# Reading a Designed Interface One Substitution at a Time

The target is a putative minor capsid protein from *Treponema*.

Target sequence: MSKPIPLKLLVHTVTVRRNLGIDEDRNVIWSEPETVAPVRCEPVKAEVLAGNGVQRDDKLTLFVDCTHSAFVPEKGMQVEFLGTAYTVREATPYFADTANVHHYEAALV

Starting binder sequence: SPLYLVQFEYDGVPYAAEVESLEQVIEEIKRFLRENLGVDASDDRIRILSIFDINGGRLLYRNPDQ

Predicted starting complex, target first:
Amino acid sequence: MSKPIPLKLLVHTVTVRRNLGIDEDRNVIWSEPETVAPVRCEPVKAEVLAGNGVQRDDKLTLFVDCTHSAFVPEKGMQVEFLGTAYTVREATPYFADTANVHHYEAALV
Amino acid sequence: SPLYLVQFEYDGVPYAAEVESLEQVIEEIKRFLRENLGVDASDDRIRILSIFDINGGRLLYRNPDQ
């Protein structure tokens, strides 16, 4: 039986918002913030950039384990971590040995 | 106590196993496959996708072909 990402690795909290459109002053209208924990924000390293869905502008990878969280990251969401706001460039489901998603990885720019 | 989370494929099927030693990672994966699937795995059919260091709190390895 495959194992979830252990709680010892899921040490972070983020705030997420969805883009709801643009108001009359050309400001983005964001949804109500949602606090999402436990998650992991992993810094993007040079050796991780090679060919595996990671791009040069990516700053963090957000890991969301499906055993420990019901949150599903989506492209275009704002993710705030340690006072800095990022945009989800891409969110990828990863499976293990079941039909359920094991965890998500979201590229944050 | 396990020290690493290893994502791997066996014959194209993905798994996630906790292991105690990277030096013995293939042997621990084979034990996982025997215990959970009843399979005597062949080394050449195991492909490691990623390794998290649980106690160090970081991603150690990401297979570029994932």

Every structure and every effect on binding described here is computed from predicted models; none has been measured.

## 1. p.Asn55Val/p.Arg62Lys/p.Asn63Tyr

In the presence of p.Asn55Val/p.Arg62Lys/p.Asn63Tyr, predicted binding to the target appears greatly diminished relative to the parent sequence, meaning the best design so far. In the parent, binder Arg62, on strand 4, lies against target Val48 and Asn52, hydrogen-bonds to target Tyr94 and forms a salt bridge with target Glu105. Binder Asn63, in the next loop, makes a backbone hydrogen bond to target Asn52, while loop residue Asn55 has only marginal contact with target Lys8. With all three substitutions, the model cannot place the binder reliably. Lysine keeps the positive charge at 62, so loss of charge is not the explanation, and the three effects cannot be separated. The parent sequence stays unchanged.

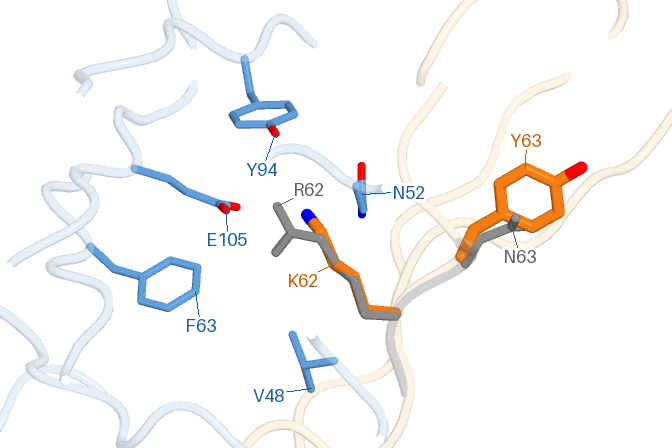
Close-up of p.Arg62Lys and p.Asn63Tyr laid onto the parent's pose, with the old side chains in gray, the new ones in orange, and target Val48, Asn52, Phe63, Tyr94 and Glu105 in blue. Dashes in these pictures mark polar contacts in a single prediction; the text goes by what most predictions agree on, which may be fewer bonds.

## 2. p.Pro64Phe

If p.Pro64Phe is introduced, the predicted verdict for binding is severe impairment. Binder Pro64 sits in the loop after strand 4 and rests against target Ala50. Once it becomes phenylalanine, no dependable arrangement of the two proteins emerges. The likely problem is size: a large aromatic ring replaces a compact residue beside a small alanine. The parent sequence is kept.

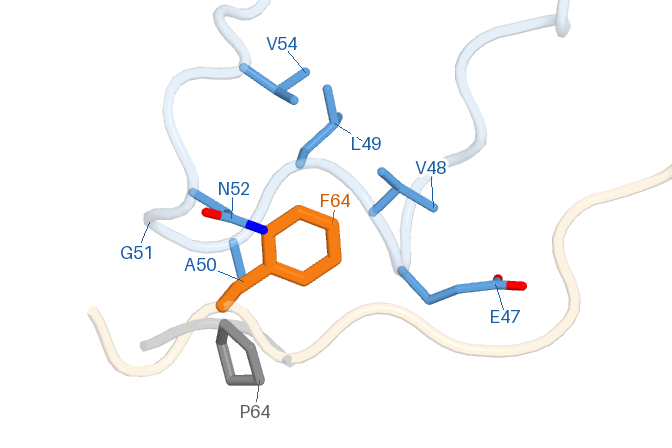
Close-up of p.Pro64Phe laid onto the parent's pose, near target Glu47, Val48, Leu49, Ala50, Gly51, Asn52 and Val54.

## 3. p.Leu5Phe

What p.Leu5Phe does, basically, is boost predicted binding by a large margin. Binder Leu5, on strand 1, touches target Ile5 and Pro6. Phenylalanine keeps both contacts and adds target Lys3 and Pro4. Nearby, binder Glu18 moves from target Lys3 to target Pro6, and binder Arg62 loses its contact with target Val48. A plausible reason for the gain is that the larger aromatic surface covers more of this proline-containing stretch. Phe5 is carried forward in the new parent sequence.

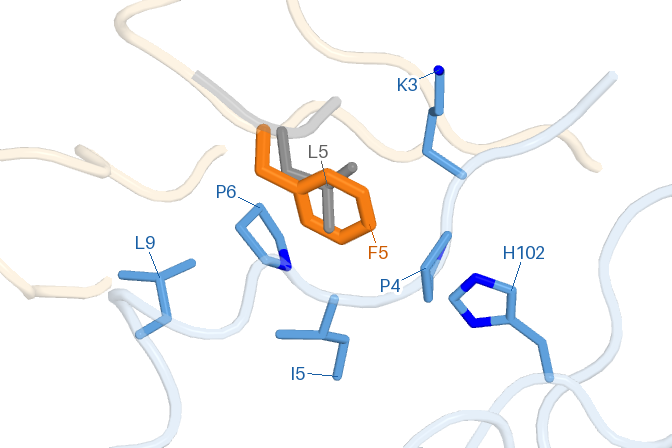
Close-up of p.Leu5Phe, with target Lys3, Pro4, Ile5, Pro6, Leu9 and His102.

## 4. p.Ile54Trp

p.Ile54Trp, applied to this binder, yields what is predicted to be a far looser binder of the target. Binder Ile54, in the loop before strand 4, contacts target Pro6 and Lys8. With tryptophan there, the model loses any trustworthy docking. Both side chains are largely hydrophobic, so the added bulk is the more likely fault. The substitution is dropped.

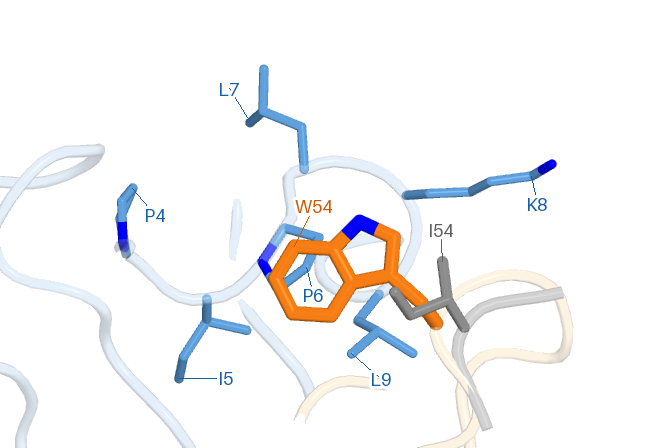
Close-up of p.Ile54Trp laid onto the parent's pose, near target Pro4, Ile5, Pro6, Leu7, Lys8 and Leu9.

## 5. p.Gln7Pro

In the presence of p.Gln7Pro, predicted binding to the target appears drastically diminished. Binder Gln7 lies on strand 1 and has only slight contact with target His103, so little direct interaction is at stake. Even so, the variant has no reliable predicted placement. Proline has no backbone N–H and is poorly tolerated within strands, so the damage probably comes through the binder's own fold. The parent sequence remains in use.

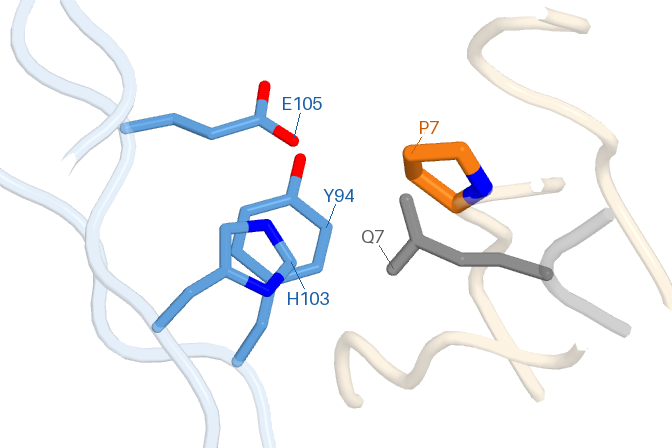
Close-up of p.Gln7Pro, with target Tyr94, His103 and Glu105.

## 6. p.Leu59Trp

If p.Leu59Trp is introduced, the predicted verdict for binding is a large impairment. Binder Leu59, on strand 4, contacts target Glu42 and makes a backbone hydrogen bond to it. Tryptophan still touches Glu42 and also reaches target Phe63, but the backbone hydrogen bond disappears. Neighboring binder Phe52 gives up target Phe63 for Glu42. The larger ring may be displacing a well-placed neighbor. Leu59 is retained.

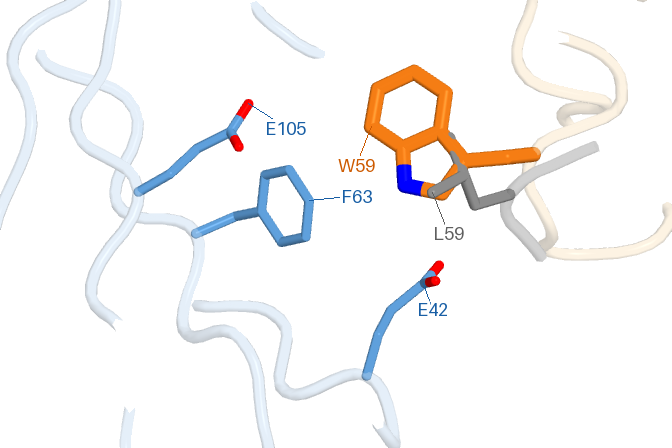
Close-up of p.Leu59Trp, with target Glu42, Phe63 and Glu105.

## 7. p.Glu18Lys

What p.Glu18Lys does, basically, is reduce predicted binding severely. Binder Glu18, on strand 2, rests against target Pro6 in the current parent. With lysine, the binder can no longer be positioned with confidence. The substitution reverses the charge in a region that includes target Lys3, so repulsion between like charges is a reasonable inference. The parent sequence does not change.

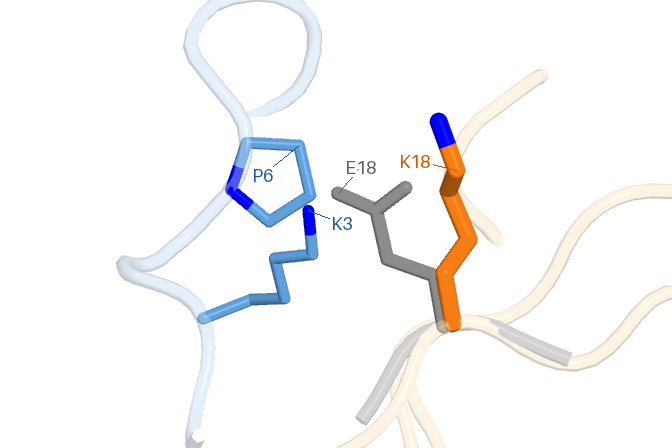
Close-up of p.Glu18Lys laid onto the parent's pose, near target Lys3 and Pro6.

## 8. p.Pro14Met/p.Phe52Met/p.Arg62Tyr

p.Pro14Met/p.Phe52Met/p.Arg62Tyr, applied to this binder, yields a predicted looser binder of the target. On strand 2, Met14 keeps the parent's backbone pairing with target Asp97 but contacts target Tyr94 and Ala96 instead of Phe95 and Ala96. On strand 3, Met52 keeps Phe52's contacts with target Leu9, Arg40 and Phe63. On strand 4, Tyr62 gains contacts with target Val54 and Phe63 and a backbone pairing with Ala50, yet replaces the salt bridge to Glu105 with a hydrogen bond. Losing that positive charge may contribute, but the combination does not show which substitution is responsible. None is kept.

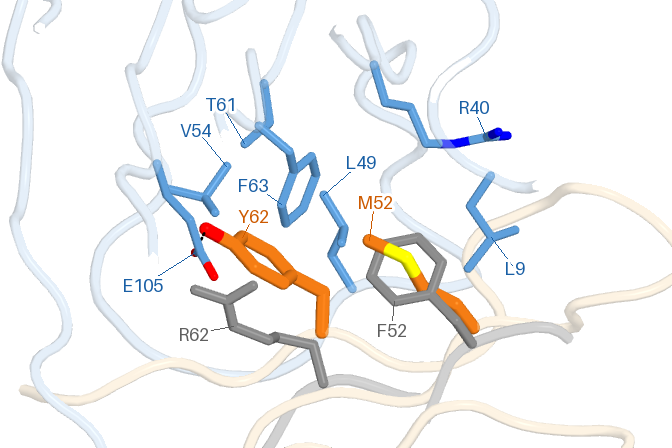
Close-up of p.Arg62Tyr and p.Phe52Met, with target Leu9, Arg40, Leu49, Val54, Thr61, Phe63 and Glu105.

## 9. p.Phe52Ile

In the presence of p.Phe52Ile, predicted binding to the target appears strongly diminished. Binder Phe52 spans target Leu9, Arg40 and Phe63; isoleucine reaches only Leu9. Elsewhere, binder Leu59 loses its contact with target Glu42, and binder Arg62 loses its hydrogen bond to target Tyr94. The smaller, non-aromatic side chain probably leaves part of this surface uncovered. Phe52 stays in the parent sequence.

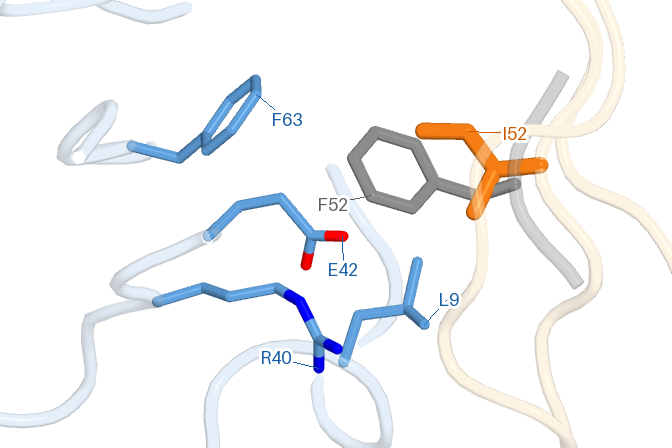
Close-up of p.Phe52Ile, with target Leu9, Arg40, Glu42 and Phe63.

## 10. p.Glu18Gln/p.Arg58Lys/p.Gln66Arg

If p.Glu18Gln/p.Arg58Lys/p.Gln66Arg is introduced, the predicted verdict for binding is a clear improvement. The side chain of Gln18 hydrogen-bonds to the backbone of target Pro4 while keeping contact with Pro6. Lys58, on strand 4, has only marginal contact with the target, where Arg58 had lain near the like-charged Lys45. In the C-terminal loop, Arg66 hydrogen-bonds to target Tyr94 and forms a salt bridge with Glu105; Gln66 had barely met Asn52.

The whole binder also shifts. Binder Phe5 gains target Leu9, and Gln7 gains Phe63 and Tyr94. The new polar and charged contacts could account for the improvement, but the credit cannot be divided. All three substitutions enter the new parent sequence.

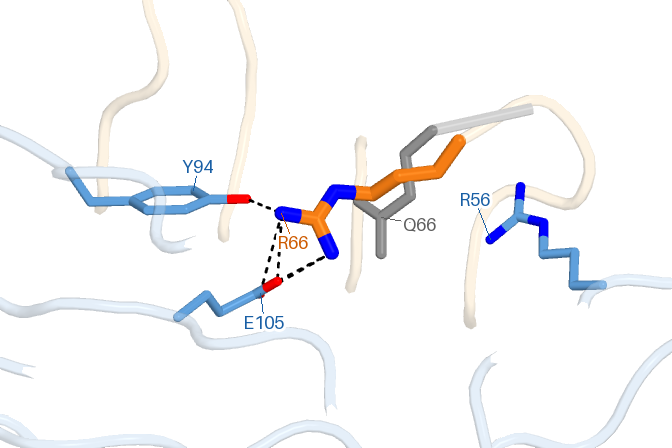
Close-up of p.Gln66Arg, with the old binder laid onto the new pose and target Arg56, Tyr94 and Glu105 shown.

## 11. p.Gly57Glu

What p.Gly57Glu does, basically, is cut predicted binding dramatically. Binder Gly57, on strand 4, makes a backbone hydrogen bond to target Arg40. Glutamate might seem a good partner for that arginine, yet the variant has no convincing predicted placement. Perhaps there is simply no room for a side chain where glycine has none. Gly57 is retained.

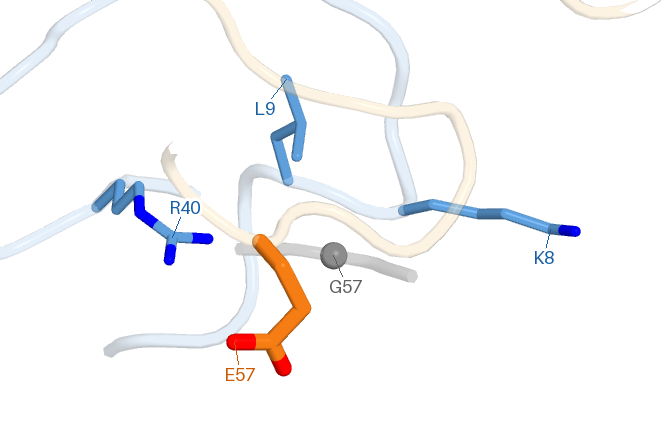
Close-up of p.Gly57Glu laid onto the parent's pose, near target Lys8, Leu9 and Arg40.

## 12. p.Val13Ala

p.Val13Ala, applied to this binder, yields a predicted looser binder of the target. Binder Val13, on strand 2, only grazes target Phe95, and alanine has no lasting contact at all. The pose shifts as well: binder Phe5 exchanges target Leu9 for Pro4, and Gln7 loses Phe63 and Tyr94. The direct loss is small, so the contacts do not fully explain the result, though reduced hydrophobic bulk may play a part. The parent sequence is unchanged.

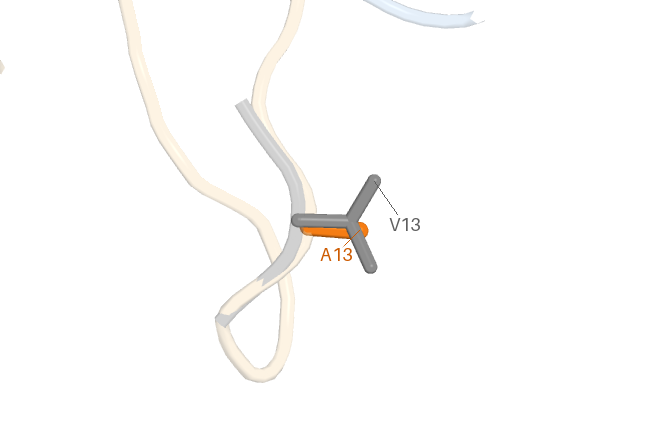
Close-up of p.Val13Ala, with the old binder laid onto the new pose and no target residue close enough to be drawn.

## 13. p.Ile54Thr

In the presence of p.Ile54Thr, predicted binding to the target appears clearly diminished. Threonine keeps binder Ile54's contact with target Pro6 and even adds Lys8. Against that, the shifted pose costs binder Phe5 its contact with target Leu9, and Gln7 its contacts with Phe63 and Tyr94. Threonine is more polar than isoleucine, which may suit this hydrophobic contact less well. Ile54 stays.

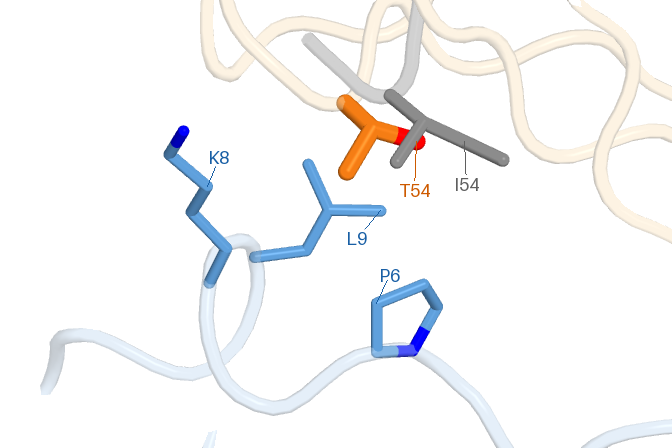
Close-up of p.Ile54Thr, with target Pro6, Lys8 and Leu9.

## 14. p.Pro14Asp

If p.Pro14Asp is introduced, the predicted verdict for binding is a profound impairment. In the current parent, binder Pro14 lies against target Tyr94 and pairs through its backbone with target Phe95. Aspartate loses the Tyr94 contact, and the backbone pairing moves to target Asp97. Binder Phe5 and Gln7 again lose contacts with target Leu9, Phe63 and Tyr94. Placing a negative charge near the acidic Asp97 is a likely handicap. The substitution is not adopted.

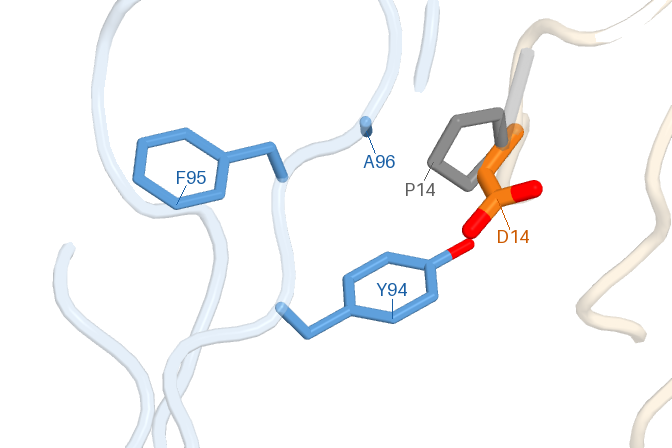
Close-up of p.Pro14Asp, with the old binder laid onto the new pose and target Tyr94, Phe95 and Ala96 shown.

## 15. p.Leu59Thr

What p.Leu59Thr does, basically, is reduce predicted binding very substantially. Threonine gains two hydrogen bonds to target Glu42, one from its backbone and one from its side chain, in place of leucine's nonpolar contact. Meanwhile, binder Phe5 loses target Leu9, and Gln7 loses its contact with Phe63 and its hydrogen bond to His103. The extra hydrogen bonds evidently do not compensate in the model, perhaps because the smaller, more polar side chain gives up hydrophobic surface. Leu59 remains.

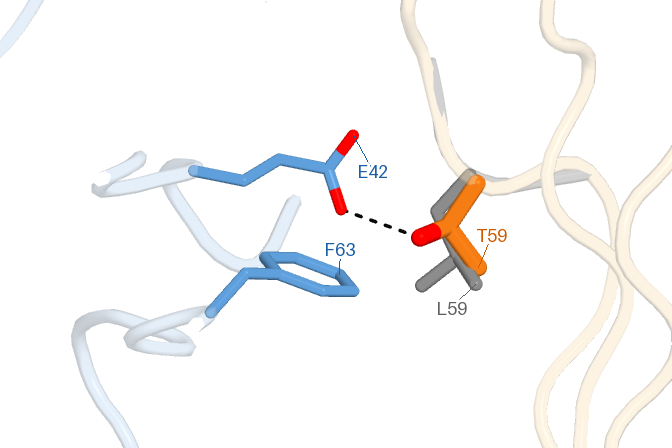
Close-up of p.Leu59Thr, with the old binder laid onto the new pose and target Glu42 and Phe63 shown.

## 16. p.Ala16Ser

p.Ala16Ser, applied to this binder, yields a predicted tighter binder of the target, by a clear margin. Residue 16, on strand 2, keeps its backbone pairing with target Phe95, and the new hydroxyl group has no recorded partner on the target. Around it, binder Phe5 gains target Phe63 and Pro14 gains Thr92, while Gln7 loses hydrogen bonds to His103 and Glu105. These mixed changes do not clearly explain the gain; serine is at least small enough to preserve the pairing. Ser16 joins the new parent sequence.

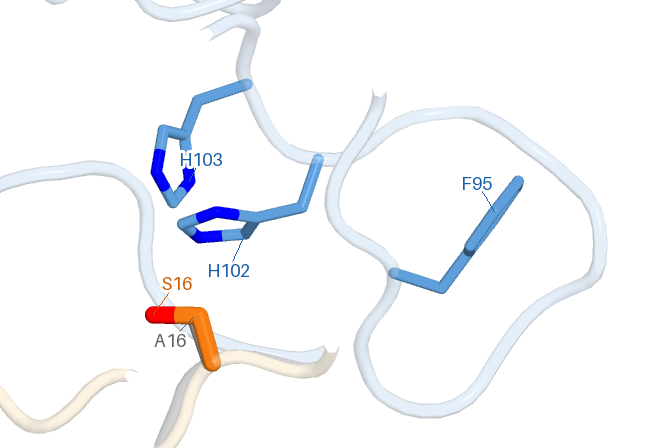
Close-up of p.Ala16Ser, with target Phe95, His102 and His103.

## 17. p.Ser16Trp

In the presence of p.Ser16Trp, predicted binding to the target appears vastly diminished. The parent's Ser16 pairs through its backbone with target Phe95, but with tryptophan the model offers no credible docking. A very large side chain probably does not fit where the two backbones come close together. Ser16 is kept.

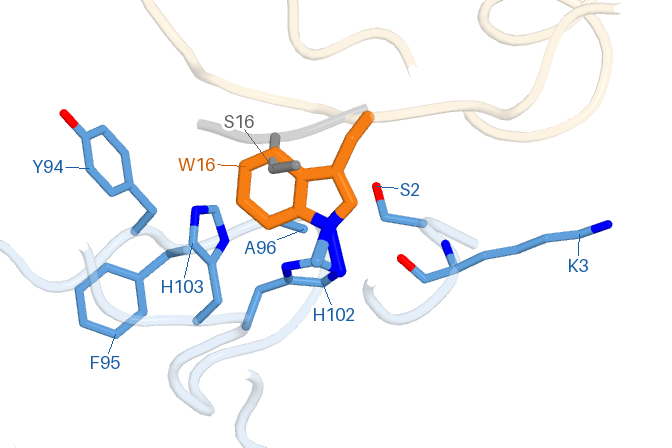
Close-up of p.Ser16Trp, with target Ser2, Lys3, Tyr94, Phe95, Ala96, His102 and His103.

## 18. p.Ile54Arg/p.Arg62Lys/p.Asp65Asn

If p.Ile54Arg/p.Arg62Lys/p.Asp65Asn is introduced, the predicted verdict for binding is heavy impairment. In the parent, binder Ile54 contacts target Pro6. Arg62 now lies against target Val44, close to the like-charged Arg56, and loop residue Asp65 makes a backbone hydrogen bond to that same Arg56. The triple variant has no dependable predicted pose. Placing a charge at 54, where the contact is hydrophobic, may hurt, but the contributions cannot be separated. The parent sequence stands.

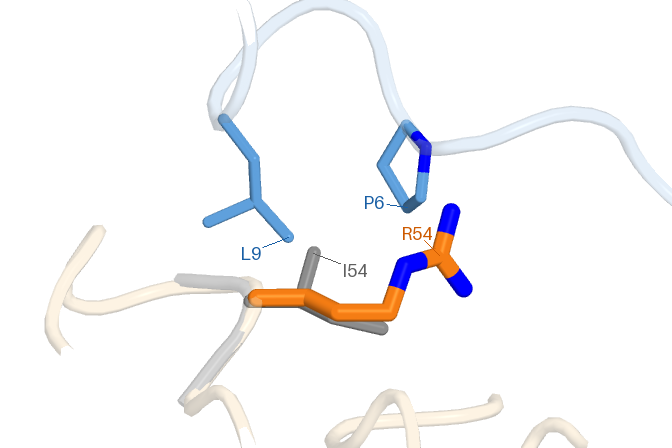
Close-up of p.Ile54Arg laid onto the parent's pose, near target Pro6 and Leu9.

## 19. p.Leu59Phe

What p.Leu59Phe does, basically, is weaken predicted binding enormously. Binder Leu59 contacts target Glu42; with phenylalanine, the binder's placement becomes unreliable. As with tryptophan at this position, the larger aromatic ring may be too bulky. Leu59 is retained.

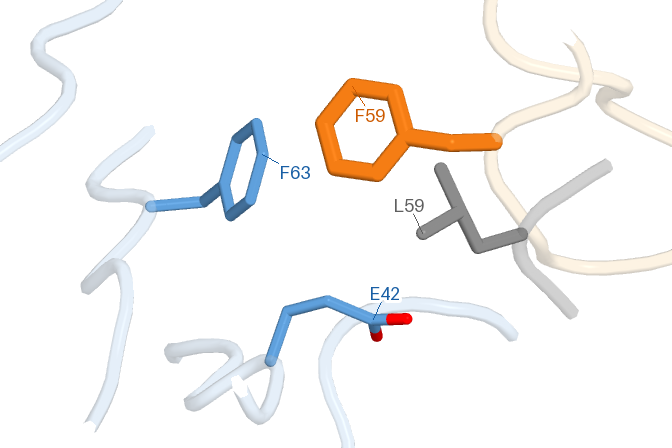
Close-up of p.Leu59Phe, with target Glu42 and Phe63.

## The overall best design

The best design is the parent sequence that carries Phe5, Ser16, Gln18, Lys58 and Arg66. It is predicted to bind far better than the starting design, and its modelled interface is confident.

Final binder sequence: SPLYFVQFEYDGVPYSAQVESLEQVIEEIKRFLRENLGVDASDDRIRILSIFDINGGKLLYRNPDR

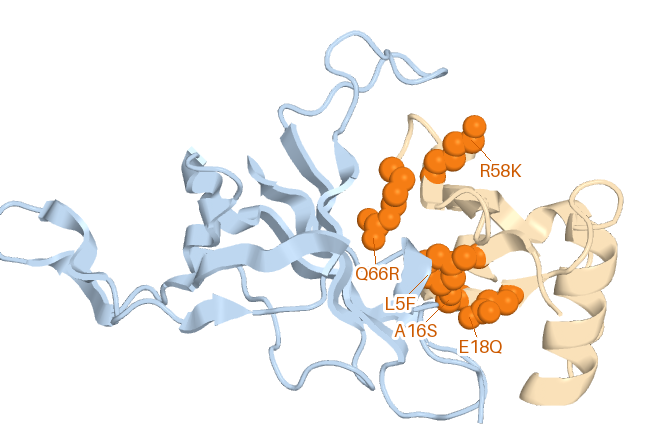
The whole final complex, with the target in pale blue, the binder in pale orange, and the side chains that differ from the start as orange spheres.

## What this target wants from a binder

The predictions favor a hydrophobic core with closely matched shapes. At binder position 5, phenylalanine is preferred to leucine, and in the final model it touches target Ile5, Pro6, Leu9, Phe63 and His103. Position 52 favors phenylalanine over isoleucine, across target Leu9, Arg40, Glu42 and Phe63; methionine was tried only in a combination. Position 59 favors leucine: tryptophan and phenylalanine are larger, threonine is more polar, and all three fare far worse. Position 54 favors isoleucine over tryptophan or threonine, while the evidence against arginine comes from a combination.

Along strand 2, the predictions favor side chains that leave the backbone pairing undisturbed. Proline suits position 14 better than aspartate, and position 16 wants something small, with serine ahead of alanine and tryptophan strongly disfavored. Valine is preferred to alanine at 13. Glycine at 57, glutamine at 7 and proline at 64 are also best left alone, judging by the single replacement tried at each.

Polar contacts help at the edges. In the final model, Gln18 hydrogen-bonds to the backbone of target Lys3 and Pro4, and Arg66 hydrogen-bonds to target Thr92 and Tyr94. Both arrived together with Lys58, so their separate value is unknown, though lysine at 18 is clearly disfavored. Arginine at 62 has outlasted every combination that replaced it, but it was never tested alone.

What to avoid, then, is proline within strand 1, bulk beside closely paired backbones, and charge in the hydrophobic contacts. An added hydrogen bond or a wider contact is not enough by itself: several variants gain one and are still predicted to bind less well.